Designing a minibinder against a (2Fe-2S)-binding protein

The target is the (2Fe-2S)-binding protein from Bacteroidota bacterium, possibly one domain of it: MIDIKINIQNPDNTITTIEAPTDMGLSLMEILKGNDYDILATCGGMALCATCHVEVLKGFENLNEITDDEYAMLDTLPNITPTSRLSCQLKLIPEMDNITVKIWGDGVV
The starting binder, a minibinder of 92 residues: NPSLNSKEAKIARDASRLLIRRGKRILREAKAGEISREEKEANLNLMIRVIEALEDYFKDLIRRVKEELKRGKSAEEIIRIIVEYLEKFLKQ

Predicted complex (target, then binder):
Amino acid sequence: MIDIKINIQNPDNTITTIEAPTDMGLSLMEILKGNDYDILATCGGMALCATCHVEVLKGFENLNEITDDEYAMLDTLPNITPTSRLSCQLKLIPEMDNITVKIWGDGVV
Amino acid sequence: NPSLNSKEAKIARDASRLLIRRGKRILREAKAGEISREEKEANLNLMIRVIEALEDYFKDLIRRVKEELKRGKSAEEIIRIIVEYLEKFLKQ
């Protein structure tokens, strides 16, 4: 299976489920942006993007390790949770099927 | 006592690394005179919220932090206590 489900908790606590391919080198940030979530595209995978902050509600144990660059960027956030990640650092892999996230970052014009 | 090898233990270890990094930055900026009292307090409150979300692992730390707050300790002093506790936690 090369497509996974991604569950997104909305502000009213309802869940929206989208599907995404895992074999195209896409990050979670790119998938969210492609599905009209208001995510700035300034990161390019360089961990420069505070606006790509998500809280991982389910599936955090299946994610890649947090790198020093990601820790440094998370350190700049005014609000974090124990499972906060930068979605630009989460390259989609099959093990992430049914990952559930809450979007904390928003777009900046 | 939760297992250190459980998925909850992984969250506690990752959160500890995150809070240690933040706390050390705040302490460096405080020494350099580069951070306001309000910013130190906001960061302390953030750190407390994170450890409270992981009560199963940090019950003793939470109790100590609340005691030091009642004693009127500064945000900087309490951040130092949190960092030192979490560094020891990671060595277990």
The structures and binding outcomes described here were all computed, not measured, and any of them could be wrong.

1. The first mutant changed arginine 22 to isoleucine. Arg22 sits in helix 1 of the binder, where its side chain hydrogen-bonded to the backbone of the target's Leu74, Asp75 and Leu77 and formed a salt bridge with Asp75. With this mutation made, binding to the target was predicted to be much poorer, so the starting design remained the running best. The model could no longer place the binder on the target with confidence, which leaves no new contacts to read. The likely reason is that isoleucine, being uncharged and unable to hydrogen-bond through its side chain, could replace neither the salt bridge nor the hydrogen bonds.

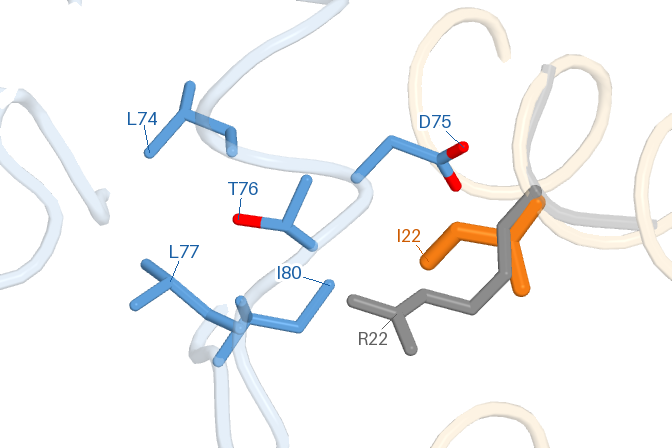
Arginine 22 to isoleucine, with the old side chain in gray, the new one in orange and target residues Leu74, Asp75, Thr76, Leu77 and Ile80 in blue; the variant is laid onto the earlier design's pose. These views use one predicted model apiece and draw its polar contacts as dashes; only those that persist from model to model count as bonds in the text.

2. The next mutant changed leucine 46 to tyrosine. Leu46 is in helix 2 of the binder, and its greasy side chain lay against Asn79 and Ile80 in a loop of the target. The call for this mutation was that binding went down, and by a wide margin; the starting design was retained. Again the prediction gave no trustworthy placement, so there is no contact at Tyr46 to describe. Tyrosine is larger than leucine and carries a polar hydroxyl, and one or both of those features probably suited this spot badly.

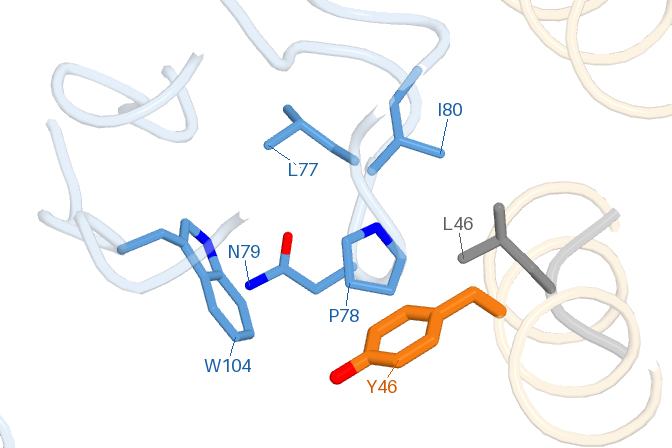
Leucine 46 to tyrosine, shown with target residues Leu77, Pro78, Asn79, Ile80 and Trp104.

3. The same position was then changed in the other direction, from leucine 46 to glycine. The residue being replaced was still the one resting on the target's Asn79 and Ile80. For the glycine variant, binding to the target probably deteriorated sharply, and the running best did not change. The binder's position on the target was once more too uncertain to interpret. Glycine has no side chain to cover Asn79 and Ile80, and it also tends to loosen a helix, so lost packing, lost helix stability or both may lie behind the result.

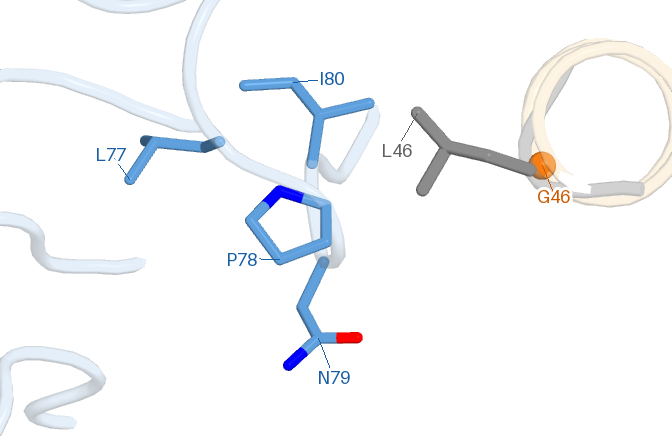
Leucine 46 to glycine, shown with target residues Leu77, Pro78, Asn79 and Ile80.

4. This mutant changed alanine 53 to glutamate. Ala53, in helix 2 of the binder, made a small hydrophobic contact with the target's Pro82. The model said that the mutation strengthened the interface with the target, and the glutamate variant became the running best. Glu53 kept the contact with Pro82, though it also came near the target's Glu55, a like charge that would not be expected to help. Elsewhere, the binder's Lys10 gained a salt bridge with the target's Glu65. The longer side chain may cover Pro82 better than alanine did, but the contacts do not settle the cause.

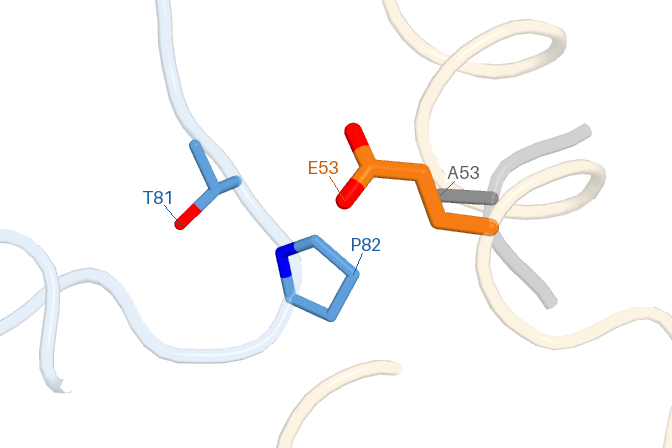
Alanine 53 to glutamate, shown with target residues Thr81 and Pro82.

5. Arginine 22 was changed again, this time to tyrosine. In the running best it still held Asp75 through a salt bridge and hydrogen-bonded to the backbone of Leu74, Asp75 and Leu77. The tyrosine variant showed much poorer predicted binding, and it was set aside. No reliable pose came out of the modelling, so what Tyr22 might touch is unknown. Tyrosine can form a hydrogen bond but has no positive charge, which suggests that polarity alone does not make up for losing the arginine beside Asp75.

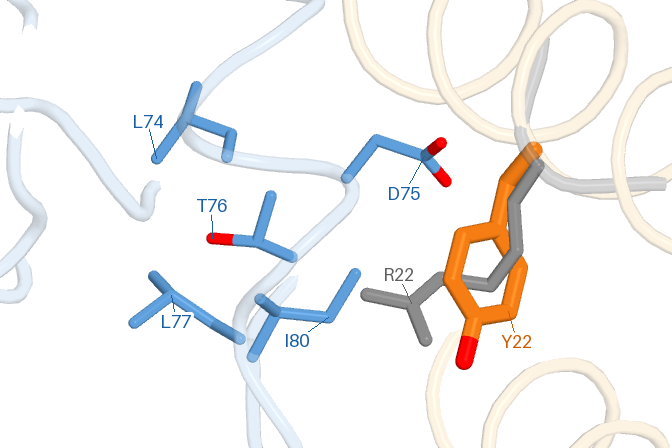
Arginine 22 to tyrosine, shown with target residues Leu74, Asp75, Thr76, Leu77 and Ile80; the variant is laid onto the earlier design's pose.

6. Next door, arginine 21 was changed to tyrosine. Arg21, also in helix 1, lay against Tyr71 and Ala72 on a helix of the target. With this mutation in place, binding to the target was likely to be better, and the variant was carried forward as the running best. Tyr21 kept both neighbors and added a contact with Asp75. The salt bridge between the binder's Lys10 and the target's Glu65 disappeared, evidently without cancelling the predicted gain. An aromatic ring is probably a better partner for Tyr71 than a charged, flexible arginine.

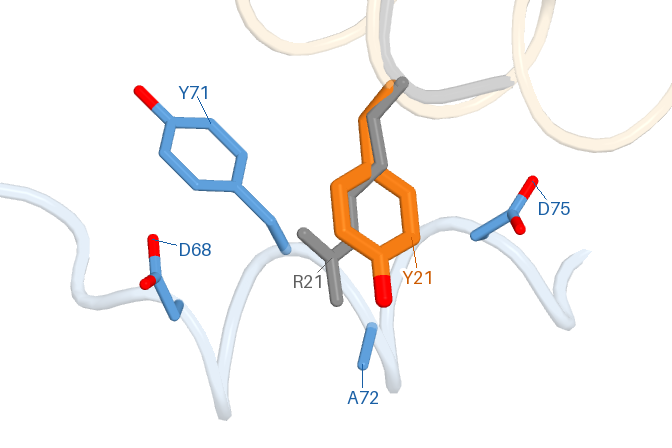
Arginine 21 to tyrosine, shown with target residues Asp68, Tyr71, Ala72 and Asp75.

7. The following mutant changed arginine 22 to glutamate. The arginine's role was as before: a salt bridge with Asp75, and side-chain hydrogen bonds to the backbone of Leu74, Asp75 and Leu77. Here the call was for binding to go down steeply, and the running best stood. The model again failed to settle on a convincing placement. Glutamate reverses the charge, so it would be expected to repel Asp75 where arginine had attracted it.

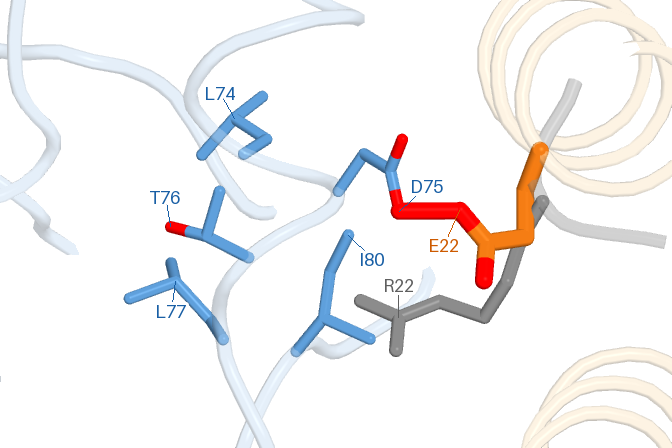
Arginine 22 to glutamate, shown with target residues Leu74, Asp75, Thr76, Leu77 and Ile80.

8. In helix 2, arginine 49 was changed to methionine. Arg49 had a single role at the interface, a hydrogen bond to the target's Asn79. For the methionine variant, binding to the target probably deteriorated, so the mutation was not kept. Met49 found no lasting contact with the target. Methionine is similar in length to arginine but cannot offer Asn79 a comparable hydrogen bond, and that loss is the simplest explanation.

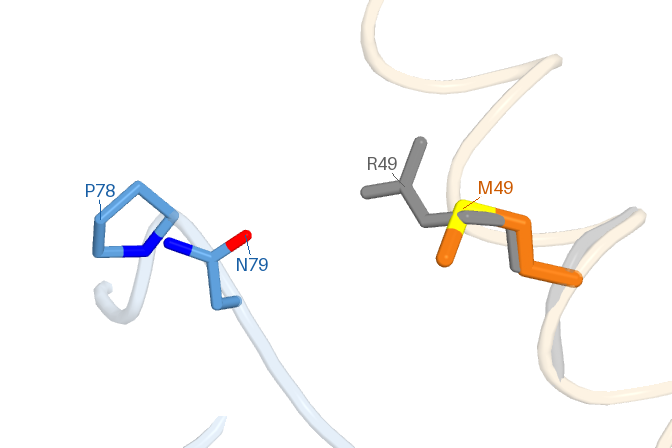
Arginine 49 to methionine, shown with target residues Pro78 and Asn79.

9. Alanine 15 was then changed to serine. Ala15 faces the target from helix 1 and touched Pro82. The model said that this mutation left the interface with the target intact, with binding about the same, and the running best was unchanged. Ser15 still touched Pro82 and added a side-chain hydrogen bond to that residue's backbone. Serine is nearly as small as alanine, which would explain why it fitted; the extra hydrogen bond brought no clear predicted benefit, perhaps because burying a polar group has a cost of its own.

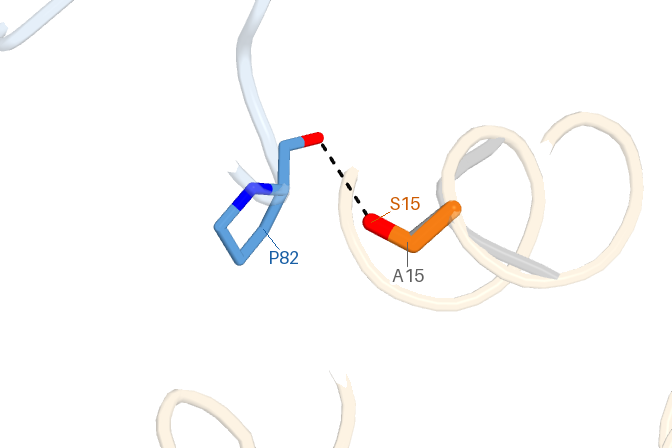
Alanine 15 to serine, shown with target residue Pro82.

10. This mutant carried two mutations, leucine 18 to isoleucine and glutamate 53 to lysine. Leu18, in helix 1, lay against the target's Tyr71 and Leu74, while Glu53, in helix 2, touched Pro82 and sat near the like-charged Glu55. The double variant showed poorer predicted binding and was dropped. Yet Ile18 kept its old neighbors and gained Ile66, and Lys53 kept Pro82 and was no longer a like charge beside Glu55. The contacts therefore do not explain the decline, and because the mutations were made together, neither can be singled out.

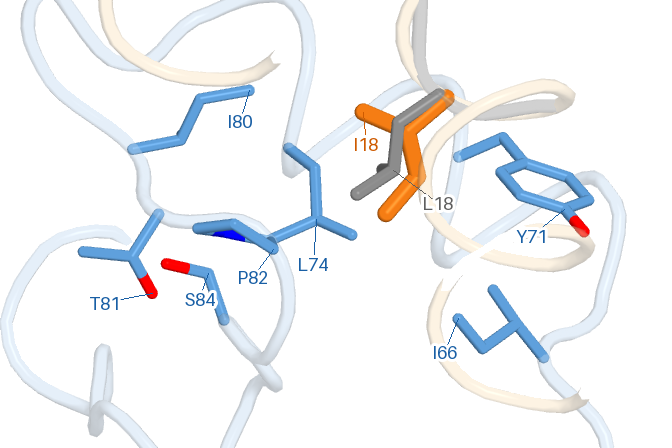
Leucine 18 to isoleucine, from the double mutant, shown with target residues Ile66, Tyr71, Leu74, Ile80, Thr81, Pro82 and Ser84.

11. The newer tyrosine 21 was now cut back to alanine. In the running best, Tyr21 lay against Tyr71, Ala72 and Asp75 of the target. If this mutation was made, binding to the target was likely to be far poorer, and the tyrosine stayed. Ala21 kept only a marginal contact with Asp75. The small methyl group could not reach across the surface that the ring had covered, so lost packing against Tyr71 and Ala72 is the probable cause.

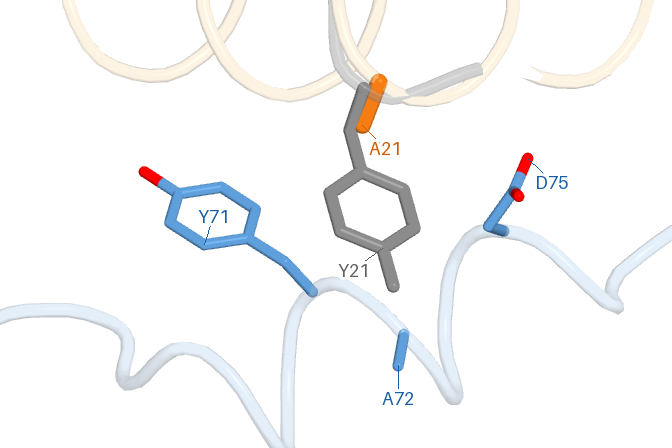
Tyrosine 21 to alanine, shown with target residues Tyr71, Ala72 and Asp75.

12. Arginine 17, in helix 1, was changed to leucine. Its one contact was with the target's Tyr71. The call here was that binding stayed flat, at about the level of the running best, which was left as it was. Leu17 went on touching Tyr71. Contact with that aromatic residue evidently did not depend on a positive charge, and a hydrophobic side chain of moderate size appeared to serve equally well.

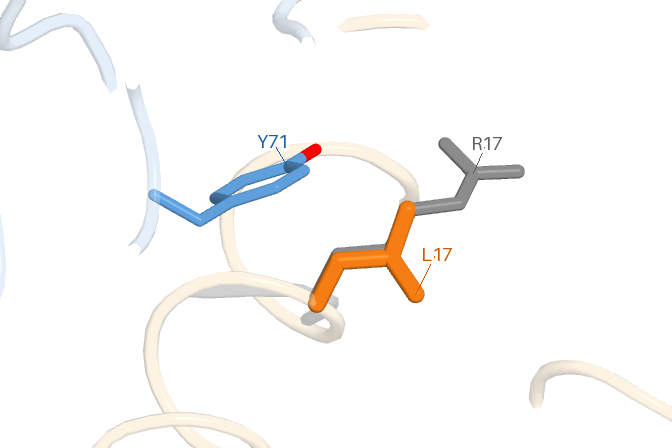
Arginine 17 to leucine, shown with target residue Tyr71.

13. Leucine 54 was changed to lysine. Leu54 lies in the loop that follows helix 2 and touched the target's Pro82. For the lysine variant, predicted binding to the target persisted essentially unchanged, and the running best was not replaced. Lys54 also rested on Pro82. The carbon chain of lysine can probably make much the same contact as leucine while its charged end stays in water.

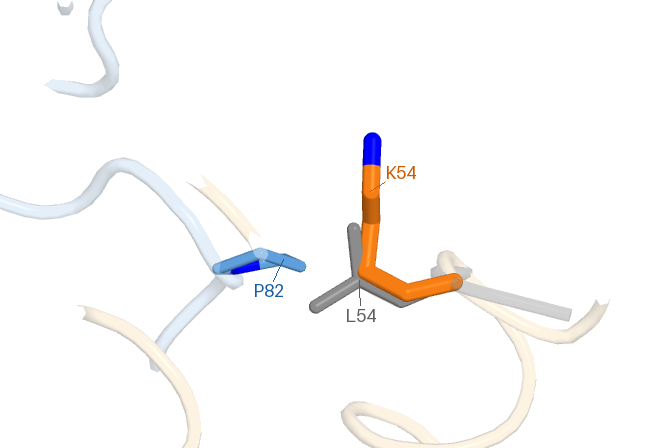
Leucine 54 to lysine, shown with target residue Pro82.

14. Aspartate 14, in helix 1, was changed to histidine. In the running best, Asp14 lay against the target's Phe60 and Ile66. The model said that the mutation strengthened the interface with the target, and the histidine variant became the new running best. His14 kept Phe60 and Ile66, added Thr83, and formed a side-chain hydrogen bond to the backbone of Ser84. The binder's Ile11 also gained contact with Pro82. An aromatic ring that can hydrogen-bond probably suits this partly greasy, partly polar patch better than a short, negatively charged side chain.

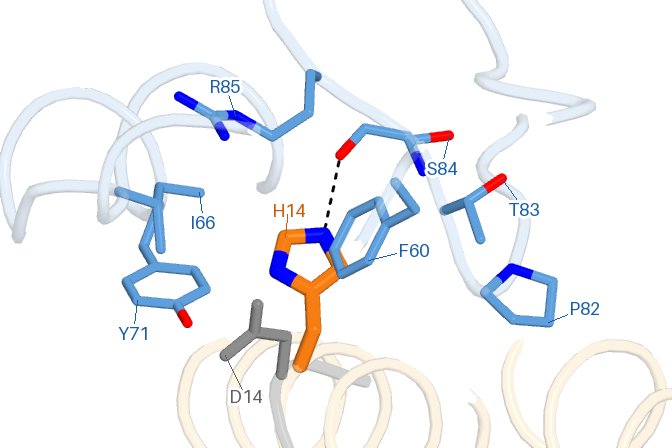
Aspartate 14 to histidine, shown with target residues Phe60, Ile66, Tyr71, Pro82, Thr83, Ser84 and Arg85.

15. Two mutations were made together: arginine 17 to methionine and valine 50 to asparagine. Arg17 touched Tyr71, and Val50, in helix 2, lay against Ile80 and Pro82. The double variant showed better predicted binding and was carried forward as the running best. Met17 still touched Tyr71. Asn50 hydrogen-bonded through its side chain to the backbone of Ile80 and touched Thr81 and Pro82. Among the neighbors, Tyr21 gained a hydrogen bond to Asp68 but lost its contact with Asp75, and Leu18 lost Ile80. The new hydrogen bond at Asn50 is a plausible source of the gain, but the pair was not separated.

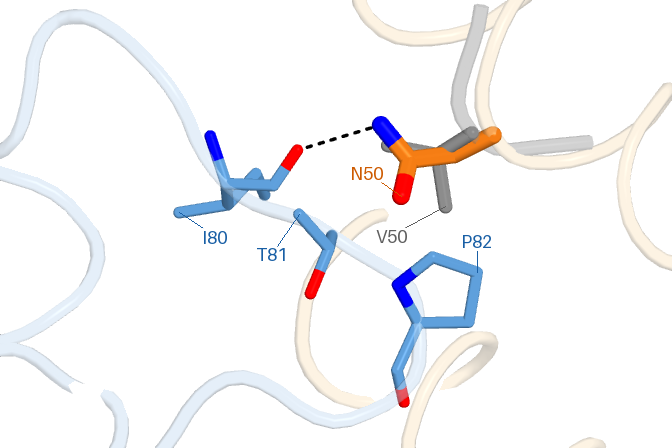
Valine 50 to asparagine, from the double mutant, shown with target residues Ile80, Thr81 and Pro82.

16. Arginine 25, toward the end of helix 1, was changed to histidine. Arg25 formed a salt bridge with the target's Asp75 and hydrogen-bonded to its backbone. With this mutation made, binding to the target was likely to be comparable, and the running best was kept. His25 still touched Asp75 and hydrogen-bonded to it, though the salt bridge was no longer present. The retained hydrogen bond may have made up for the lost charge pairing.

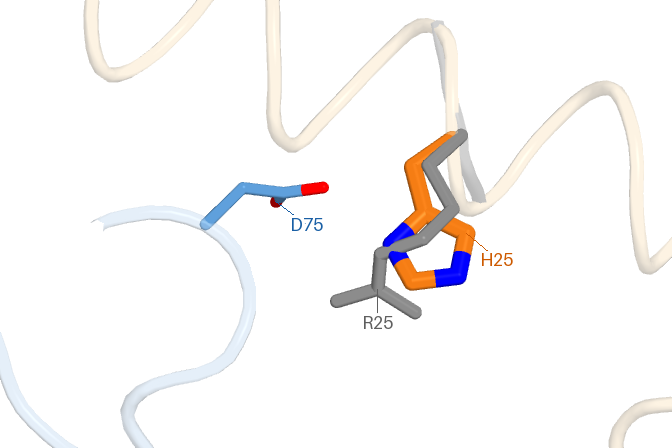
Arginine 25 to histidine, shown with target residue Asp75.

17. Another double mutant changed lysine 10 to leucine and leucine 46 to phenylalanine. Lys10, in helix 1, touched the target's Glu61 and hydrogen-bonded to its backbone; Leu46 lay against Asn79 and Ile80. The call for the pair was that binding went down, and neither mutation was kept. Leu10 touched Phe60 and Glu61, and Phe46 touched Pro78 as well as Asn79 and Ile80. However, Asn50 lost its hydrogen bond to Ile80 and its contacts with Thr81 and Pro82. That loss may account for the decline, though which mutation caused it cannot be told.

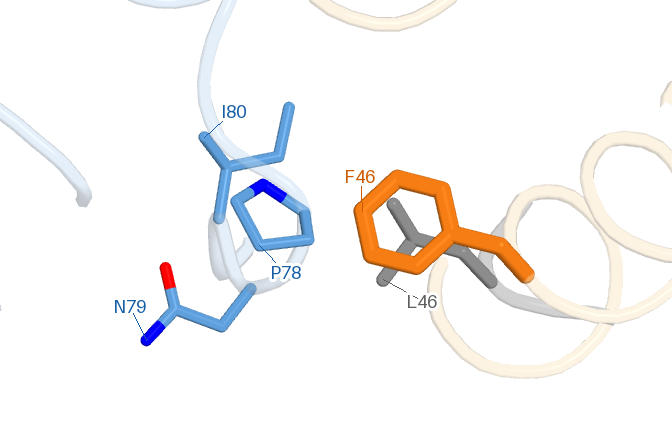
Leucine 46 to phenylalanine, from the double mutant, shown with target residues Pro78, Asn79 and Ile80.

The best design overall was therefore the double mutant of paragraph 15. It combines histidine 14, methionine 17, tyrosine 21, asparagine 50 and glutamate 53, and it was predicted to bind far better than the starting design.

The final binder: NPSLNSKEAKIARHASMLLIYRGKRILREAKAGEISREEKEANLNLMIRNIEELEDYFKDLIRRVKEELKRGKSAEEIIRIIVEYLEKFLKQ

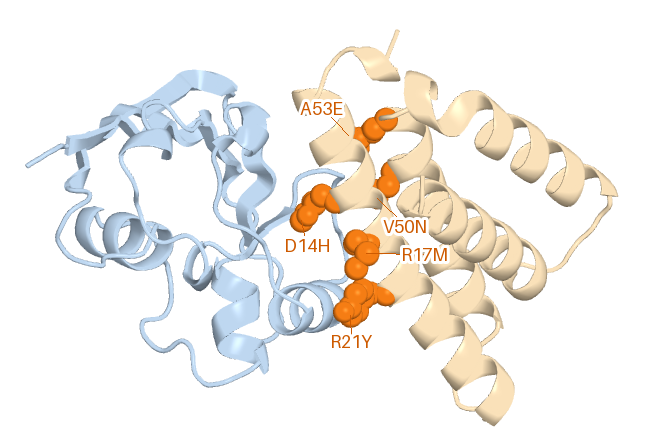
The whole final complex, with the target in pale blue, the binder in pale orange and the side chains that differ from the start as orange spheres.

What the predictions favor for this target is a helix 1 that meets Asp75 with positive charge and Tyr71 with an aromatic or hydrophobic surface. Arginine at position 22 looks essential: isoleucine, tyrosine and glutamate were all predicted to be much worse. Position 25 is more forgiving, since histidine kept a hydrogen bond to Asp75 at no clear cost. Position 21 favors tyrosine over arginine, and alanine there should be avoided. Position 17 needs only contact with Tyr71, and leucine did as well as arginine. Position 14 favors histidine, which reaches both the greasy patch around Phe60 and Ile66 and the backbone of Ser84.

Helix 2 covers the loop from Asn79 to Pro82. Leucine is the safest choice at position 46; glycine and tyrosine were predicted to be much worse, while phenylalanine was tried only alongside the loss of Lys10. Arginine 49 is worth keeping for its hydrogen bond to Asn79. Asparagine at position 50 is promising for its hydrogen bond to the backbone of Ile80, though it was tested only together with methionine 17. Glutamate at position 53 was favored over alanine for reasons that remain unclear. Around Pro82, positions 15 and 54 tolerated a change of polarity as long as the contact survived.

The mutations to avoid are those that remove the positive charge facing Asp75 at position 22, or that strip away the side chains covering Tyr71 and Ile80.